The target is a DUF3572 domain-containing protein from Flavimaribacter sediminis, possibly just one domain of it, and the binder was an antibody Fv.

Target sequence: MALCADILSWISANEEMMSRFWALSGLTPETLRDAAAQPGFAAGVFDFLANHEPTLLAYCEDRQISPQTIVNAWYSENGGPLPGANP

Starting binder: VH: QVQLVESGGGVVQPGRSLRLSCAASGFTFSKYFMHWVRQAPGKGLEWVAIIWYDGSQKYYADSVKGRFTISRDNSKNTLHLQMNSLRAEDTAIYYCARAAGGIGILQHPWDMAVWGQGTTVTVSS VL: QSVLTQPPSVSEAPRQRVTISCSGSSSNSRHLVINWYQQFPGKAPKLLIYYDDERASGVSDRFSGSKSGTSASLAISGLQSEDEAYYYCAAIDALRQTVVFGGGTKLTVL

This is the structural model for those sequences.
């Protein structure tokens, strides 16, 4: 869960990333705390990165880690790519 | 087969009311955010309203706020738009649209992935 | 509230590449997420691009989206006659819970 918290910190430090996160999730600052207490929250945070290669690469560049680390965390939380997740 | 079918359009005078319906089939309706989008004759698209999958939240374009009400009945798989105090500028084809949906917290509420064919509302004297 | 400006029309020859611009006039346009829709005459719109640059399911890789600052672009390569349609950008303002469409661009393939 330290990885999930770091991703959220990275998102919150960038207004563009925050706006994208709200747009994809339908969450708001007011609802985030309750959502974070729910099962599946970490999976969604990893999915936010893993489903969008430019965002994934930007995070990994900033943190000096391999994209495979995020992909592995994503598989660990979701059991692999989720069918029908894309429009 | 995922399908959205609008109904309830017609010709009405200014100041009158009209209620649009959208029948959904082929998917679990209660899992999806829903929208109304309209298009005046020969004009572009205009977003009208969104409703949460559980009906708990509703938001409207400024042009219709206070006059239109979006609602849903998840037990009947229907979306509605109550249009009051109609004006000539409300003349349009009204589309029902379903959000893309997703798993977990990423529900893509603003990505309108499935559309009906529309129902026509004409407001004229 | 934000105004999205698109050229009213663009045209290009078959097999060439065209870009359709979408510009915001609001100081907050940089934060907005851009979607693109295609609409053939008499038909409902179809989602092409979401999240600035992701293709929707079943959309050809000839279509690509990009965003830089307050401007977004839809590029169509290898133009075909069946690409003739109206193209709309849409800006999502999740903080205000609104979507604004651009005025639309008619693409003609000469």
């Amino acid at each position: 869960m330290a990885l999930c918290a770091d991703i959220l910190s990275w998102i919150s430090a960038n207004e563009e990333m925050m706006s994208r996160f709200w747009a994809l999730s339908g969450l708001t600052p007011e609802t985030l705390r309750d959502a974070a207490a729910q099962p599946g929250f970490a999976a969604g945070v990893f999915d936010f990165l893993a489903n969008h290669e430019p965002t994934l690469l930007a995070y990994c560049e900033d943190r000096q880690i391999s994209p495979q680390t995020i992909v592995n965390a994503w598989y660990s939380e979701n059991g692999g790519p989720l069918p029908g997740a894309n429009p | 087969q995922v399908q959205l079918v609008e109904s309830g359009g017609g010709v009405v005078q200014p100041g009158r009311s009209l209620r649009l319906s959208c029948a959904a089939s082929g998917f679990t309706f209660s899992k999806y955010f829903m929208h109304w989008v309209r298009q005046a004759p020969g004009k572009g698209l205009e977003w009208v309203a969104i409703i949460w999958y559980d009906g708990s939240q509703k938001y409207y374009a400024d042009s219709v706020k206070g006059r239109f009400t979006i609602s849903r009945d998840n037990s009947k798989n229907t979306l509605h738009l109550q249009m009051n105090s109609l004006r000539a500028e409300d003349t349009a084809i009204y589309y029902c649209a379903r959000a893309a949906g997703g798993i977990g917290i990423l529900q893509h509420p603003w990505d309108m992935a499935v559309w009906g064919q529309g129902t026509t509302v004409t407001v004229s004297s | 509230q934000s105004v999205l400006t698109q050229p009213p029309s663009v045209s290009e020859a078959p097999r060439q590449r065209v870009t359709i611009s979408c510009s915001g006039s609001s100081s907050n346009s940089r934060h907005l997420v851009i979607n693109w829709y295609q609409q053939f005459p008499g038909k409902a719109p179809k989602l092409l691009i979401y999240y600035d640059d992701e293709r929707a399911s079943g959309v050809s890789d000839r279509f690509s989206g990009s965003k830089s600052g307050t401007s977004a672009s839809l590029a169509i390569s290898g133009l075909q006659s069946e690409d003739e349609a109206y193209y709309y950008c849409a800006a999502i303002d999740a903080l205000r819970q609104t979507v604004v469409f651009g005025g639309g661009t008619k693409l003609t393939v000469l």

The site was mostly helical, running from target Glu15 to Pro29 and from Phe41 to His52, and took in the tail ending at Pro87. Numbering is sequential along each chain, and residues not marked heavy or light belong to the target. All structures and outcomes here were computed, not measured.

The first candidate put valine in place of light Tyr51, in CDR-L2, which raised predicted affinity and became the baseline. Tyrosine had rested against target Arg20, Leu24 and His52. Valine gave up His52, kept the other two and added a backbone hydrogen bond to Arg20, whose salt bridge moved from light Asp52 to light Glu54. A compact side chain probably fitted this spot more easily.

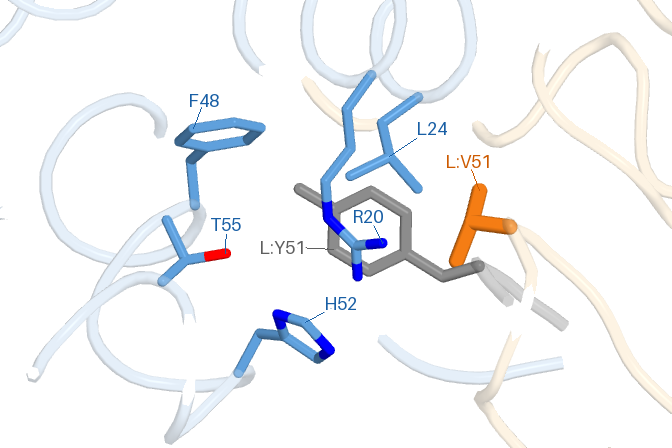
Valine in place of light Tyr51 near target Arg20, Leu24 and His52, with the old side chain gray, the new one orange and target residues blue. Only one of the repeated predictions is pictured each time, with dashes for its possible hydrogen bonds; the discussion ignores those that don't recur across predictions.

The variant with threonines in place of heavy Pro109 and Ala113, both in CDR-H3, lost predicted affinity. Proline had sat against target Ser25 and Gly26, which threonine only grazed. Heavy Thr113 gained contact with target Pro87, but light Tyr50 lost its hydrogen bond to Asn86. Proline's rigidity may have helped shape the loop, though neither mutation was tried alone.

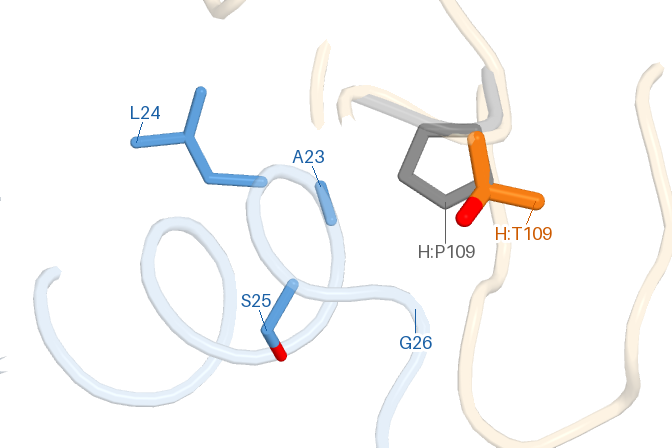
Threonine in place of heavy Pro109, beside target Ala23 through Gly26.

With arginine in place of heavy Trp52 and serine in place of heavy Ile105, predicted affinity went down sharply. The CDR-H2 tryptophan had only brushed target Gly26, and arginine found no lasting partner. The CDR-H3 isoleucine had nestled against target Phe21, Leu27, Phe41 and Gly44. Small, polar serine could not cover that greasy patch, which seems the likelier cause.

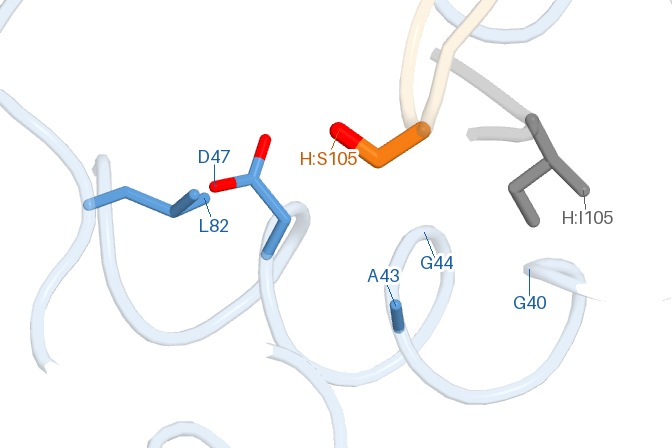
Serine in place of heavy Ile105 near target Ala43, Gly44, Asp47 and Leu82, with the old binder laid onto the new pose.

Tyrosine in place of light Glu54, together with proline in place of light Ala94, lifted predicted affinity above the baseline, and both were carried forward. In CDR-L2, tyrosine traded a salt bridge to target Arg20 and a hydrogen bond to His52 for packing against Leu24 and His52. In CDR-L3, proline kept alanine's contacts with target Trp22 and Ala23. Better nonpolar coverage or a stiffer loop could each have helped.

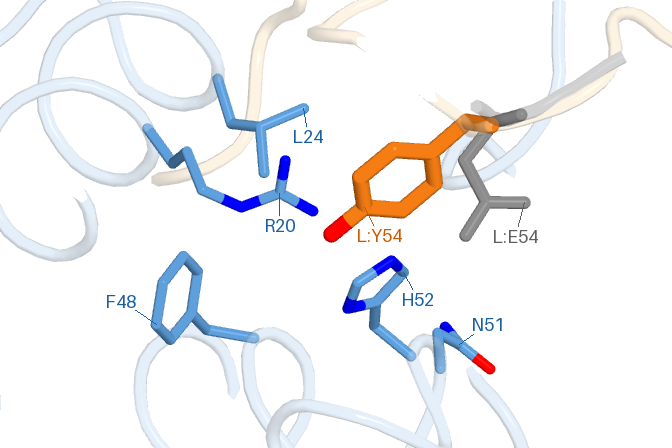
Tyrosine in place of light Glu54, near target Arg20, Leu24 and His52.

The candidate with lysine in place of light His31 and arginine in place of light Gln97 gained predicted affinity and became the baseline. In CDR-L1, lysine kept the backbone hydrogen bond to target Ser19 and added a salt bridge to Glu15. The CDR-L3 arginine only skimmed target Thr28 and Glu30. Both positive charges thus lay near acids, with lysine's pairing the more direct explanation.

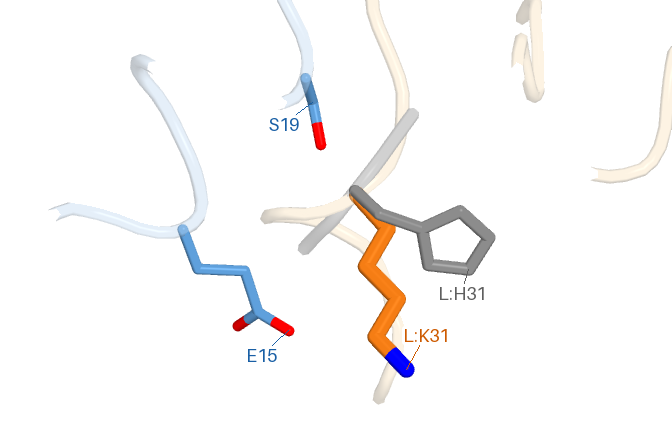
Lysine in place of light His31, with target Glu15 and Ser19.

Next came asparagine in place of heavy Gly101, arginine in place of heavy Gly102 and leucine in place of light Asp52, and computed affinity fell steeply. Aspartate had bridged to target Arg20 in this baseline, despite lying near the like-charged Glu16, and leucine lost that pairing. The CDR-H3 glycines had hardly touched the target, and their replacements added nothing substantial, so lost loop flexibility may also have mattered.

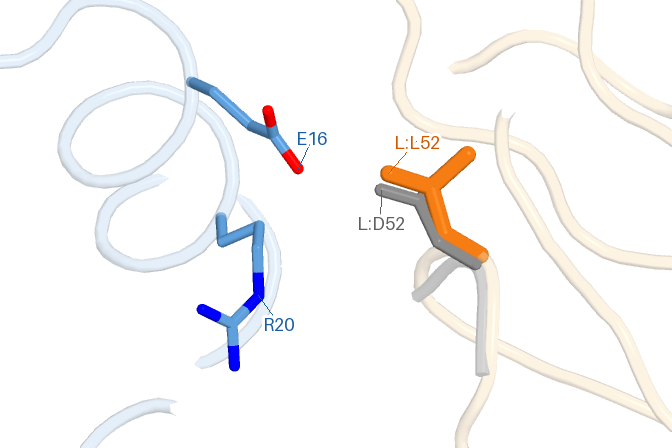
Leucine in place of light Asp52, near target Glu16 and Arg20.

Histidine in place of light Arg30, with tyrosine in place of light Val51, took predicted affinity far below the baseline. The CDR-L1 arginine had lain against target Glu15 and made a backbone hydrogen bond to Ser19, and histidine held neither. Tyrosine added a hydrogen bond to the backbone of target Ala23, but light Tyr50 and Tyr54 both came off Leu24, suggesting crowding.

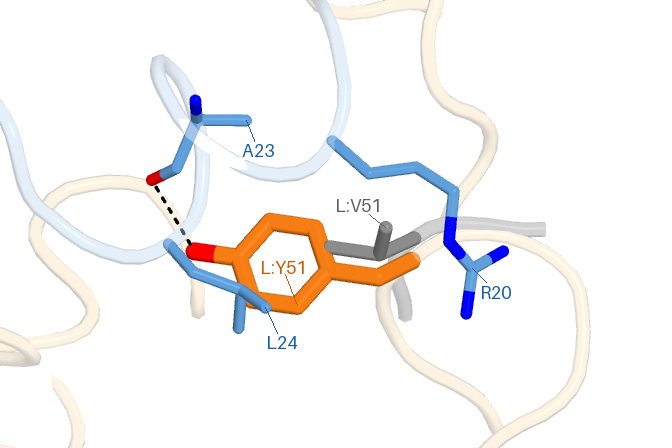
Tyrosine in place of light Val51, with target Arg20, Ala23 and Leu24.

The variant carrying glycine in place of heavy Trp52 and leucine in place of heavy Gly102 lost modelled affinity. Both positions went from faint contact to nothing steady. Although light Arg97 gained a salt bridge to target Glu30, heavy Ala100, Ile105 and Leu106 lost target Pro87, Phe21 and Asp47 respectively. The mutations may have acted indirectly, by changing how CDR-H3 sat.

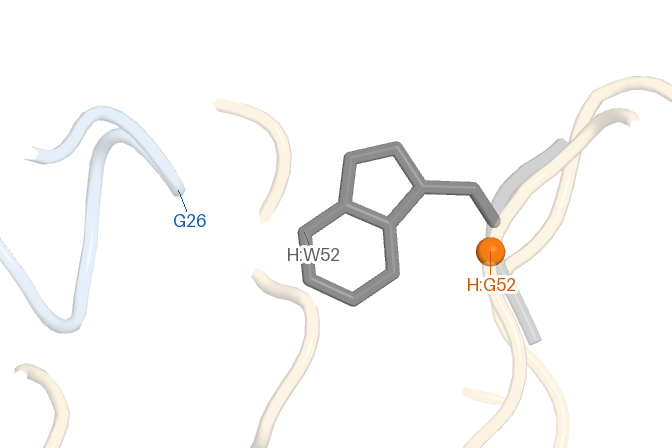
Glycine in place of heavy Trp52, near target Gly26.

For histidine in place of light Lys31 and tyrosine in place of light Val51, the affinity prediction went far down. Histidine kept the backbone bond to target Ser19 but dropped the Glu15 salt bridge. Tyrosine again reached target Ala23, while light Asp52 and Asp53 both lost their salt bridges to Arg20. Losing these charge pairs plausibly outweighed the added hydrogen bond.

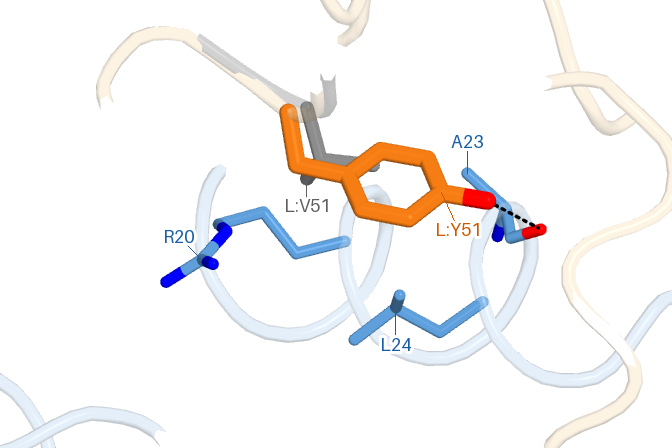
Tyrosine in place of light Val51, beside target Arg20, Ala23 and Leu24.

Against the same baseline, tyrosine in place of light Arg30 and isoleucine in place of light Val51 lowered predicted affinity. Tyrosine hydrogen-bonded to target Glu15 but gave up the Ser19 bond, and light Lys31 lost its packing against Glu15. Isoleucine added target Ala23 but lost the backbone bond to Arg20, while light Tyr50 left Leu24. Even one extra carbon may have been awkward, though the lost positive charge could also explain the result.

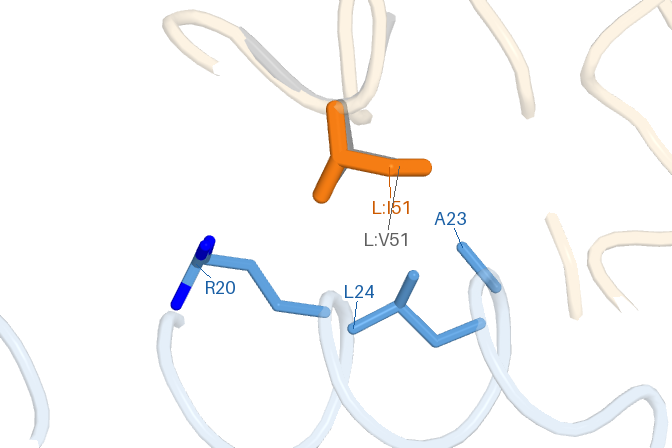
Isoleucine in place of light Val51, with target Arg20, Ala23 and Leu24.

The candidate with methionine in place of heavy Ala100 and glutamate in place of light Pro94 lost a great deal of predicted affinity. Alanine's CDR-H3 contact with target Pro87 disappeared, as did light Tyr50's contacts with Pro87 and Leu24. Glutamate kept target Trp22 but exchanged Ala23 for Ser19. Methionine may have been too long, and a charge probably suited the tryptophan surface poorly.

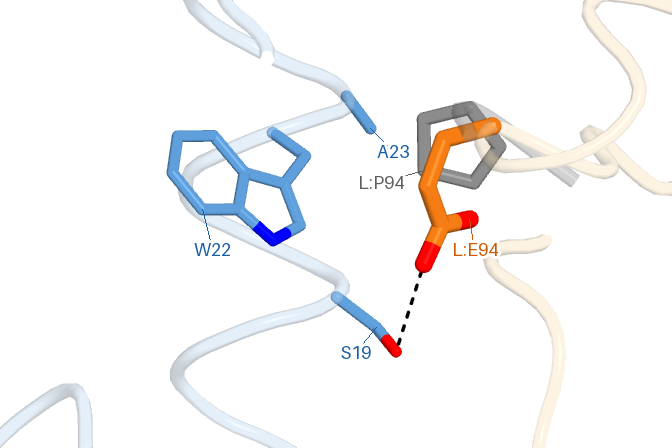
Glutamate in place of light Pro94, near target Ser19, Trp22 and Ala23.

With aspartate in place of heavy Pro109 and alanine in place of light Asp52, predicted affinity dropped sharply. The mutations removed side chains that had contacted target Gly26 and Arg20 respectively. The complex could not be modelled reliably, so there were no new contacts to explain the drop.

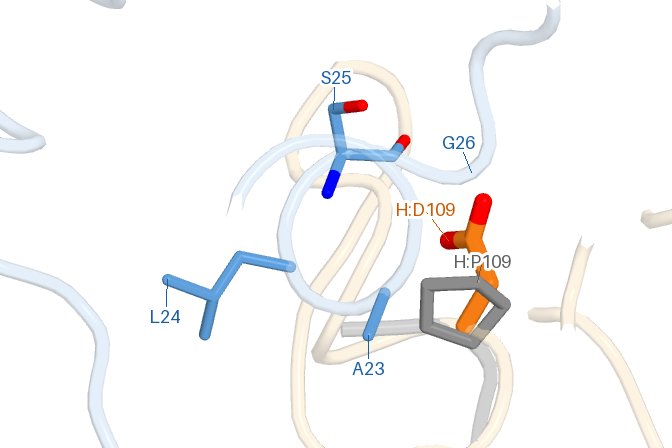
Aspartate in place of heavy Pro109 near target Ala23 through Gly26, with the variant laid onto the earlier design's pose.

Phenylalanine in place of heavy Tyr32, histidine in place of heavy Phe33 and arginine in place of heavy Ile103 raised predicted affinity, and together formed the new baseline. The two CDR-H1 positions had no stable target contact before or after. In CDR-H3, isoleucine had touched target Ala85, whereas arginine formed a salt bridge with Asp47 and lay along Asn78 and Leu82. Its length and charge offer the clearest explanation, although it was not tested alone.

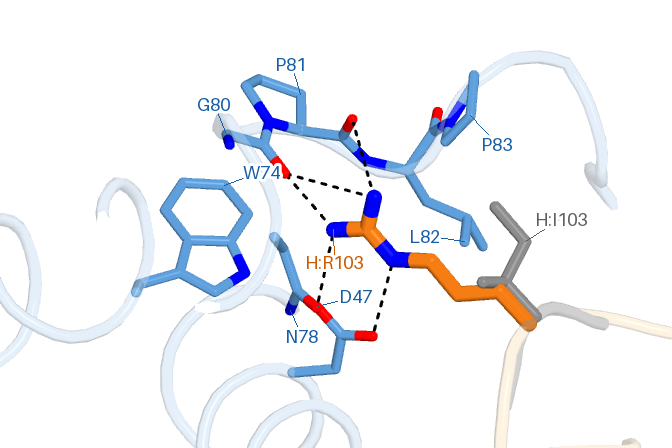
Arginine in place of heavy Ile103, among target Asp47, Asn78 and Leu82.

The variant with tyrosine in place of heavy Gly102, glutamate in place of heavy Arg103 and phenylalanine in place of light Tyr54 lost much predicted affinity. Neither new heavy residue held on to the target, and glutamate would be expected to repel Asp47, arginine's former partner. Phenylalanine kept target His52 but lost Leu24. The charge reversal looked most suspect, but all three could have contributed.

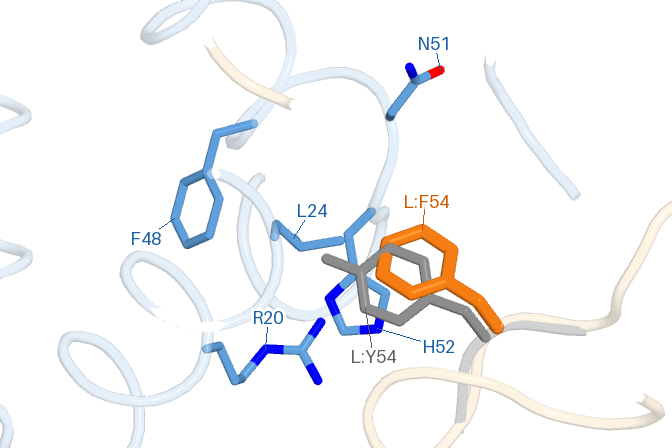
Phenylalanine in place of light Tyr54, near target Leu24 and His52.

With tyrosine in place of light Val51 as the only mutation, predicted affinity went far down. Tyrosine made hydrogen bonds involving target Arg20 and Ala23 that this baseline's valine lacked. However, light Tyr50 lost target Leu24, light Arg30 lost its Ser19 bond and heavy Pro109 lost Ser25. Here the substitution was isolated, and the ring apparently disturbed its neighbours more than its own contacts could repay.

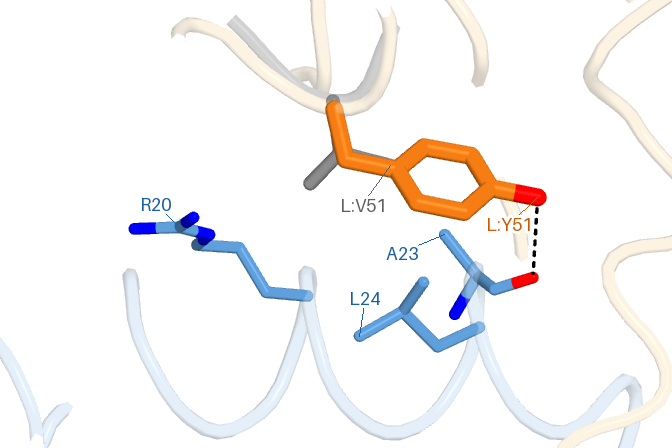
Tyrosine in place of light Val51, alongside target Arg20, Ala23 and Leu24.

The best design overall therefore carried heavy Phe32, His33 and Arg103 with light Lys31, Val51, Tyr54, Pro94 and Arg97. It was predicted to bind far better than the start, with a confidently modelled interface.

Final binder: VH: QVQLVESGGGVVQPGRSLRLSCAASGFTFSKFHMHWVRQAPGKGLEWVAIIWYDGSQKYYADSVKGRFTISRDNSKNTLHLQMNSLRAEDTAIYYCARAAGGRGILQHPWDMAVWGQGTTVTVSS VL: QSVLTQPPSVSEAPRQRVTISCSGSSSNSRKLVINWYQQFPGKAPKLLIYVDDYRASGVSDRFSGSKSGTSASLAISGLQSEDEAYYYCAAIDPLRRTVVFGGGTKLTVL

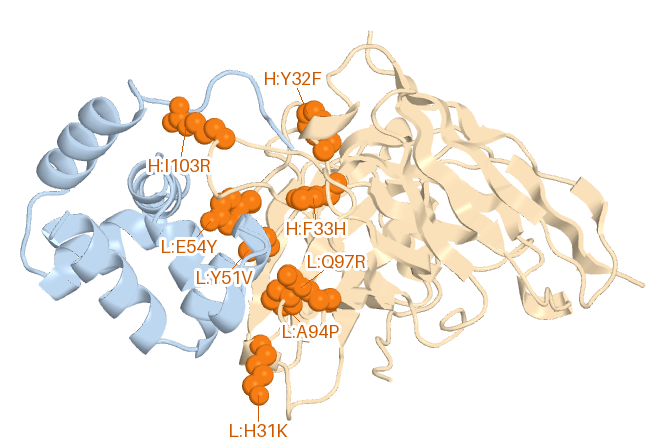
The whole final complex, with the target pale blue, the binder pale orange and side chains that differ from the start shown as orange spheres.

For this target, the predictions favored a hydrophobic CDR-H3 core, with heavy Ile105 against target Phe21, Leu27 and Phe41, and heavy Leu106 against Leu24 and Phe48. Heavy Gln107 and His108 made backbone hydrogen bonds to target Leu24, with heavy Pro109 alongside on Ser25 and Gly26. On the light chain, the best-supported preference was compact valine at 51, flanked by tyrosines at 50 and 54 that shared target Leu24. Nonpolar light Pro94 and Leu95 covered target Trp22.

Around that core, the predictions favored complementary charges: heavy Arg103 for target Asp47, light Arg30 and Lys31 near Glu15, and light Asp52 and Asp53 for Arg20. They argued most clearly against tyrosine at light 51. On weaker evidence from combined mutations, they also disfavored removing those charges, placing polar side chains at heavy 105, heavy 109 or light 94, enlarging heavy 100 through 102, and replacing heavy Trp52.